# Editing a minibinder against a probable allantoicase

The target is a probable allantoicase from Pseudomonadota.

Target sequence: MAGGSNDRTMIRQRSEPSEAFLRSERAYVDLADERLGATVVAASDEWYAPASRMLNPKAANYYYHDDEGMRWVDGWETSRRRKAGNEWCVIKLGRPGQITAIGFDTSFYTGNYPLAASVQACAISADDDIADVEWTALVPATELAGDSQRLVSVDARGVFTHVRLNIFPDGGMARFRVFGLVQLPEALGPAGQCDLAALENGARIVGCSDTHFGAVRAMIAPGPSVEWGKGWETRRLRKPGHDWAVIALAAPGTLERVLVDTTYYTGNFPAAFSLQGACLESATDEVVLNQAMYWPELVGRSNLKGGCQNAVELSAALRDTLVTHVRLNIYPDGGVTRLRLLGAPGLIAR

Starting minibinder: MESKSSKIILDEEDFETLREIAKRAEETEDGEASEEDKEIVREIIEKYGWDADDEEDVYLSLDENGDLIFLRISGGYFLAQKIKN

Folding the sequences together gives this model.
């Protein structure tokens, strides 16, 4: 296995993602994120570096390895192809999902990036043989540039479990992103509960008041591991008001318990929180954000303690209320490590 | 840092000839074209102004639709395209 020791971090990012790339990253989950359980299940060639490095959620970095003279290759890299054909790899997604966009990242591959890449997808069950699948085209062969990040929108419909990345003819790719919407599994645990705010279950951030010190998306990530981000942290508010975040739940559902975790914010946690919610059948994000401040309360203003998990049960009267969206209010500002919304998916009433 | 891909723009007949050669090469265990097919490729790329290097083979690739996508010619890699109308 190729790999080097990383004696120190001298990190330099060579390129900035486009605004379209950043919008996809904020709006959707990367179904190919190794922290969600995505894995490379086959690769045609991994001579210089394994394809699994493309699934690292961190941006690619340039490292020097000065112990044995070996340089760390922070991505996938194949040998130079000496015959007809192309190199490829197959990735099992961390969660089944609908795919909205593909991100190709050739950071630091200036002379050894592929000329073009294409992407196909399939849907199979755990019992099926990947060798026998029918592939659906997602991205036709698309010209790549070196040391760059490209986003390509995907129009194909359906829920996919695997993707195939084809590179033409060979070379290296630092990161590969499969942006999409998680398909929540139909089967739940023995209690019939799940975290409806969890990114890994398909929840997403619709909008928020402030992300100055910490990205709001980290608040709904798995954890509490700093590898997913420390949490959501806002600026000290100097005017009347409070900070807020609007979350689209993984599925329509009912809520039983709210967990507001302030583990990483012992002195800068919010004094209190509340939670509003609504059931919206076909609303755009713009409509959601315009309406959220008027939504009825699910949890009234509740004091928080820093450096711990704060649990609040919904009242019996509200546990049967179907919601698709919530608005978390923090008073007045501060940090939230993680928000968990424990409940069960349900059907939207007519 | 900015880079551009190189392109070779082929007439219809040459594009189809190279595509069929790539198909034949993919059917072999080693992915190598026959010596006859290699000579045809060399003649075609010379038509477009590239010096064939007798010491380095020309490699061809098809995409998943069976269309010619690239050539390696004399140490370079090129995206293959047909002449548009």

All structures and binding outcomes here are a model's predictions about the interface, not measurements.

## Variant 1: G31Y, L60H, S61N

With G31Y in a binder loop and L60H and S61N in strand 2, the model finds binding less likely than for the starting design, which stays the reference. Neither is placed on the target with confidence, so contacts cannot explain the difference.

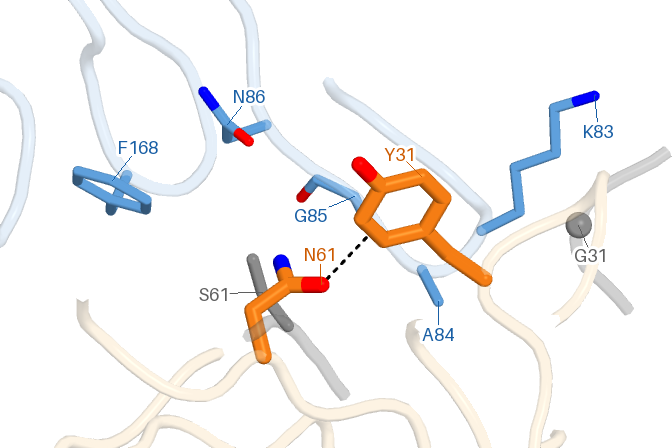
S61N and G31Y, with old side chains in gray and new in orange, beside target residues K83, A84, G85, N86 and F168 in blue. Dashes in these pictures mark polar contacts in a single prediction; the text counts only contacts that most of the models share.

## Variant 2: K7F, Y59W, Y77W

K7F, Y59W and Y77W put large aromatics on binder strands 1, 2 and 4, and the modelled interface deteriorates. There is still no reliable binding mode to interpret, and the edits are dropped.

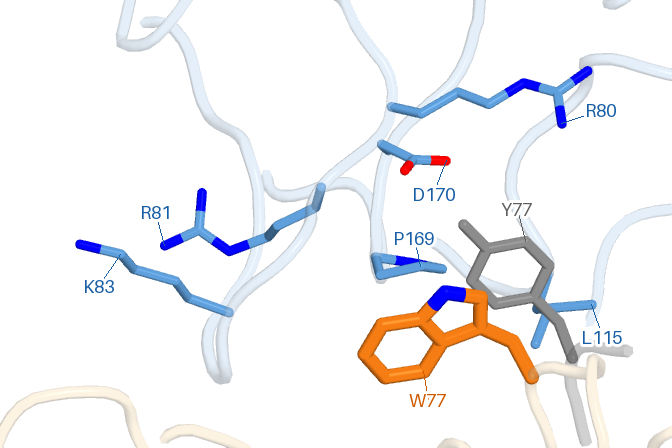
Y77W with target residues R80, R81, K83, L115, P169 and D170.

## Variant 3: Y59F, S61T, Y77R

Combining Y59F and S61T in strand 2 with Y77R in strand 4 improves the modelled interface, and this becomes the reference.

A defined complex now appears. The binder's F59, lacking tyrosine's hydroxyl, lies against target R82 and K83, whose long aliphatic stems can suit an aromatic ring. Binder T61 rests on target G85 and hydrogen-bonds to its backbone. Binder R77 forms a salt bridge with target D170, contacts L115 and P169, and hydrogen-bonds to the backbone of G111, Y113 and D170. A carboxylate among backbone carbonyls is a natural site for a guanidinium group, although the three edits share the credit.

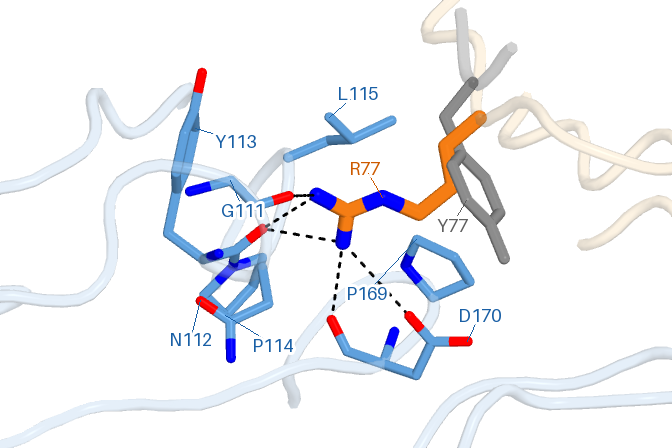
Y77R among target residues G111 to L115, P169 and D170.

## Variant 4: F59A, D63A, F78H

F59A, D63A and F78H make the design far less likely to bind, by the model. In the reference, binder F59 covers target R82 and K83, loop residue D63 meets target A141 and F168, and F78 in strand 4 only grazes target L115. The variant has no dependable placement, plausibly because the two alanines remove too much contact surface.

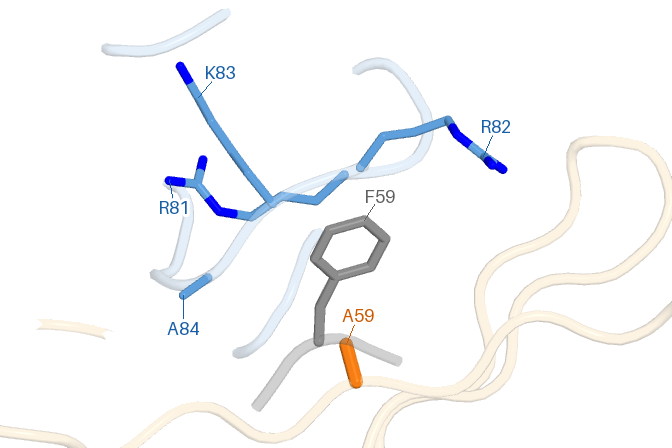
F59A superposed on the reference pose, beside target residues R81 to A84.

## Variant 5: K7E, F59Y, L79K

The modelled interface deteriorates sharply with K7E, F59Y and L79K, and the docking becomes uncertain. Binder K7 normally pairs with target E143, so a glutamate there would face a like charge. L79K puts a charge on strand 4 where leucine lies against target L115 and E143. F59Y restores the starting hydroxyl, but its effect cannot be separated from the others.

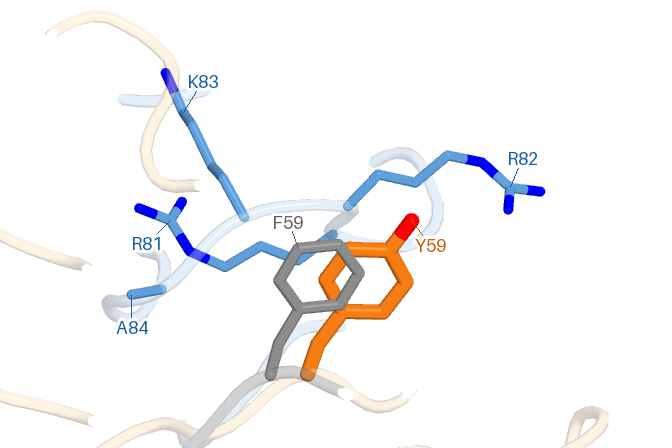
F59Y next to target residues R81, R82, K83 and A84.

## Variant 6: D30E, G31K, R72L

The loop edits D30E and G31K, together with R72L in strand 3, leave predicted binding much less likely. In the reference, binder D30 and G31 brush the target around A84. Binder R72 has mixed surroundings: it forms a salt bridge with target D170 but presses against R80 and R81, close to R80's positive charge. Leucine would remove both attraction and repulsion, while losing glycine may restrict the binder loop. With no trustworthy complex, the cause stays open.

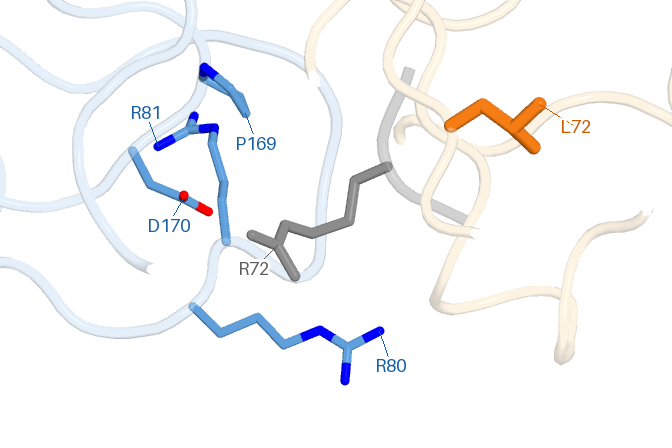
R72L overlaid on the reference pose, with target residues R80, R81, P169 and D170.

## Variant 7: D57W, L60R

D57W in a loop and L60R in strand 2 cause a large deterioration of the modelled interface. The original binder residues are peripheral, D57 skimming target R82 and L60 skimming target A84 and G85, so their contacts hardly explain the loss of a defined pose. Added bulk or a more positive charge near the target's basic loop may be responsible.

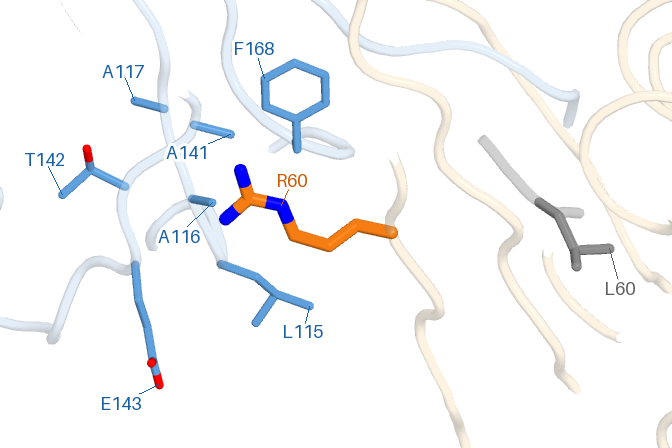
L60R placed on the reference pose, with target residues including L115, A116, E143 and F168.

## Variant 8: F59M, D63E, F70M

By the model, a variant carrying F59M, D63E and F70M is far less likely to bind. The reference sets F70, in strand 3, on a hydrophobic target patch of L115, A116 and F168, with its D63 alongside and its F59 on target R82 and K83. The edits preserve charge and broad hydrophobicity, yet no clear binding mode survives, which suggests that side-chain shape matters too.

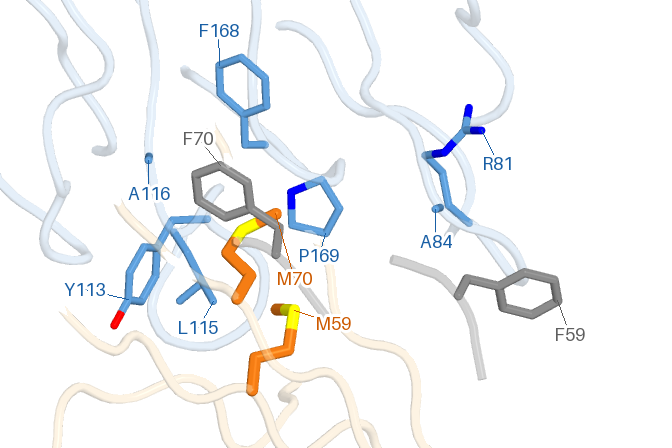
F70M and F59M with target residues including R81, A84, L115, F168 and P169.

## Variant 9: F59D, E64L, L79Y

F59D, E64L and L79Y severely degrade the modelled interface, leaving the binder without a settled position. Its loop residue E64 hydrogen-bonds to target S118 and N166 in the reference, which a leucine side chain cannot do. Tyrosine may also fit poorly where binder L79 meets target L115. Aspartate at binder position 59 would complement the charge of target R82 and K83, but any such attraction fails to rescue this combination.

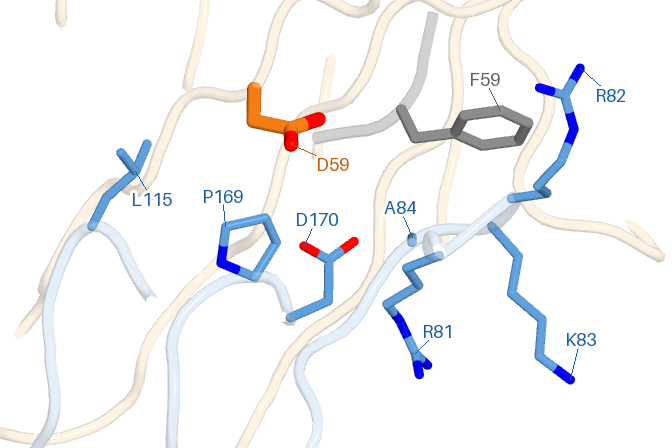
F59D superposed on the reference pose, with target residues R81 to A84, L115, P169 and D170.

## Variant 10: L60F, E64R, R77H

After L60F, E64R and R77H, the model rates binding as much less likely and cannot dock the design reliably. Histidine is shorter than arginine and mostly neutral, so it probably cannot reproduce binder R77's bonds to target D170 and the nearby backbone. E64R also replaces the acceptor facing target S118 and N166 with a donor, while L60F enlarges a marginal contact.

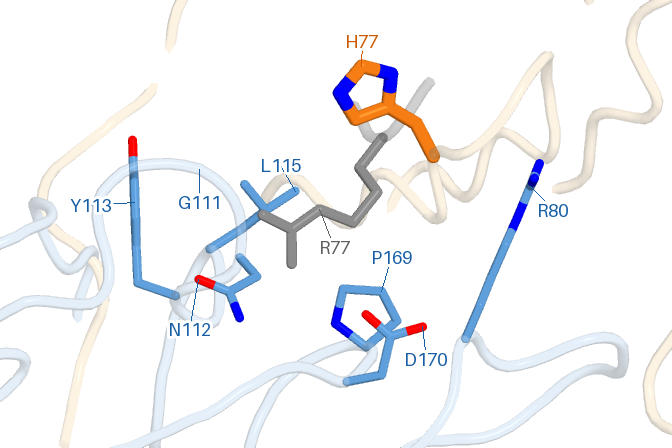
R77H overlaid on the reference pose, with target residues including G111, Y113, P169 and D170.

## Variant 11: S3I, E32L, R72Q

The modelled interface improves with the loop edits S3I and E32L and the strand 3 edit R72Q, and all three pass into the reference.

Binder position 3 has no persistent contact before or after. L32 now leans on target K83, whereas the glutamate had no steady partner. Q72 gives up the arginine's contacts, including the salt bridge to target D170, but also removes a positive charge from beside target R80. That relief, the new leucine contact or both may account for the gain. Elsewhere, binder E64 reaches target Q120 and binder I69 reaches target A116 and A141, while binder D63 leaves A141 and binder F70 leaves A116 and F168.

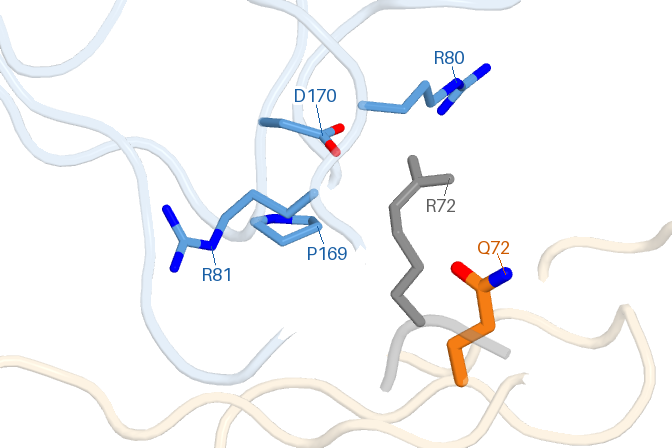
R72Q with target residues R80, R81, P169 and D170.

## Variant 12: S5K, L62V, F70V

S5K, L62V and F70V make binding far less likely in the model, and the pose is no longer well defined. In the reference, loop residue S5 just reaches target L115, and L62 in strand 2 lightly touches target N86 and F168. Binder F70 sits on target L115 and P169. Shrinking two hydrophobic residues on neighbouring strands may loosen the packing, or lysine may be unwelcome beside L115.

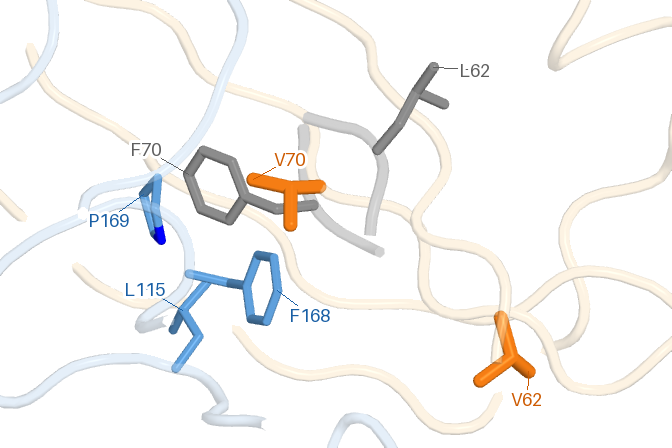
F70V and L62V with target residues L115, F168 and P169.

## Variant 13: K7P, E26D, L62D

With K7P, E26D and L62D, the modelled interface deteriorates badly and no convincing complex forms. K7P removes the salt bridge to target E143 and could distort binder strand 1. L62D introduces charge near target F168, and E26D shortens a helix 1 side chain that only just reaches target A84 and G85.

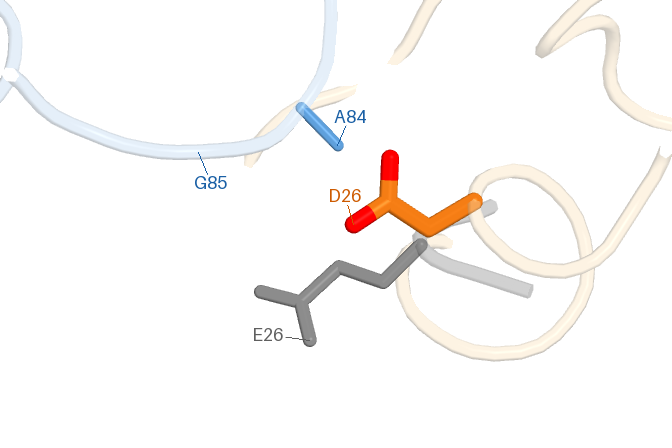
E26D placed on the reference pose, beside target residues A84 and G85.

## Variant 14: F59E, D63F, I69W

The combination of F59E, D63F and I69W is predicted to be much less likely to bind. In the reference, F59 spans target R81, R82 and K83, and as in variant 9, an acid replacing it accompanies the loss of a clear pose. Binder D63 and I69 both contact target F168, with I69 also covering A116 and A141, so two large aromatics may crowd that patch.

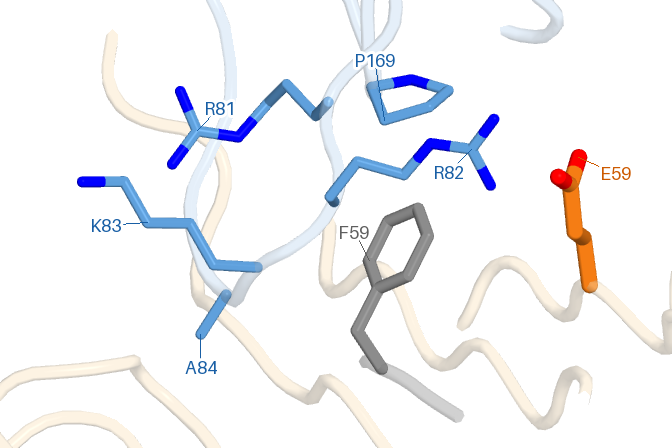
F59E superposed on the reference pose, with target residues R81 to A84 and P169.

## Variant 15: D67N, F70V

D67N and F70V make the design more likely to bind, by the model, and both are kept. Binder loop position 67 makes no lasting target contact as either residue. V70 retains the phenylalanine's contacts with target L115 and P169 and adds F168. Binder T61 shifts its packing from target G85 to P169, binder Q72 also reaches P169, and binder R77 settles against L115.

Valine is well suited to a strand and may let the surfaces sit closer, though D67N could contribute indirectly. Since variant 12 also carries F70V, its decline probably involves S5K or L62V.

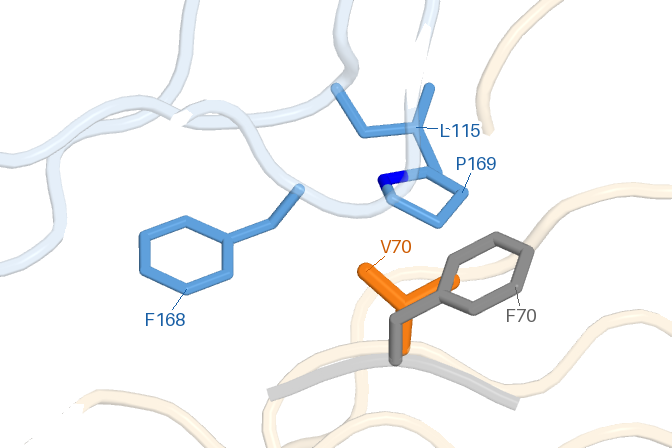
F70V beside target residues L115, F168 and P169.

## The resulting design

Variant 15 is the best overall, with a confidently modelled interface and a far better predicted prospect of binding than the start. It carries S3I, E32L, Y59F, S61T, D67N, F70V, R72Q and Y77R.

Final sequence: MEIKSSKIILDEEDFETLREIAKRAEETEDGLASEEDKEIVREIIEKYGWDADDEEDVFLTLDENGNLIVLQISGGRFLAQKIKN

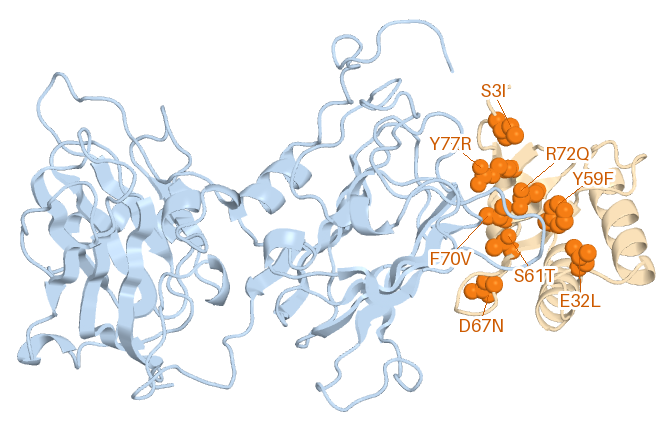
The whole final complex, with the target in pale blue, the binder in pale orange and side chains that differ from the start as orange spheres.

## What this target wants from a binder

No edit is tested alone, so these preferences are inferred. The predictions favor aliphatic side chains on the target's hydrophobic patch: binder I69 on A116, A141 and F168, binder V70 on L115, F168 and P169, and binder L79 on L115.

Along the target's basic loop, they favor uncharged partners. Binder F59 covers target R82 and K83, with binder L32 also on K83. Binder T61 and Q72 hydrogen-bond to the target backbone at G85 and R81 respectively, and binder G31 pairs backbone to backbone with target A84. The favored charges have specific partners: binder R77 with target D170, binder K7 with target E143, and binder E64 with target S118.

The predictions argue against replacing binder F59, even with an acid of complementary charge, and against giving up R77, K7 or E64. Extra bulk at binder positions 63 and 69, replacements for L60 or L62, and positive charge beside target R80 also look best avoided.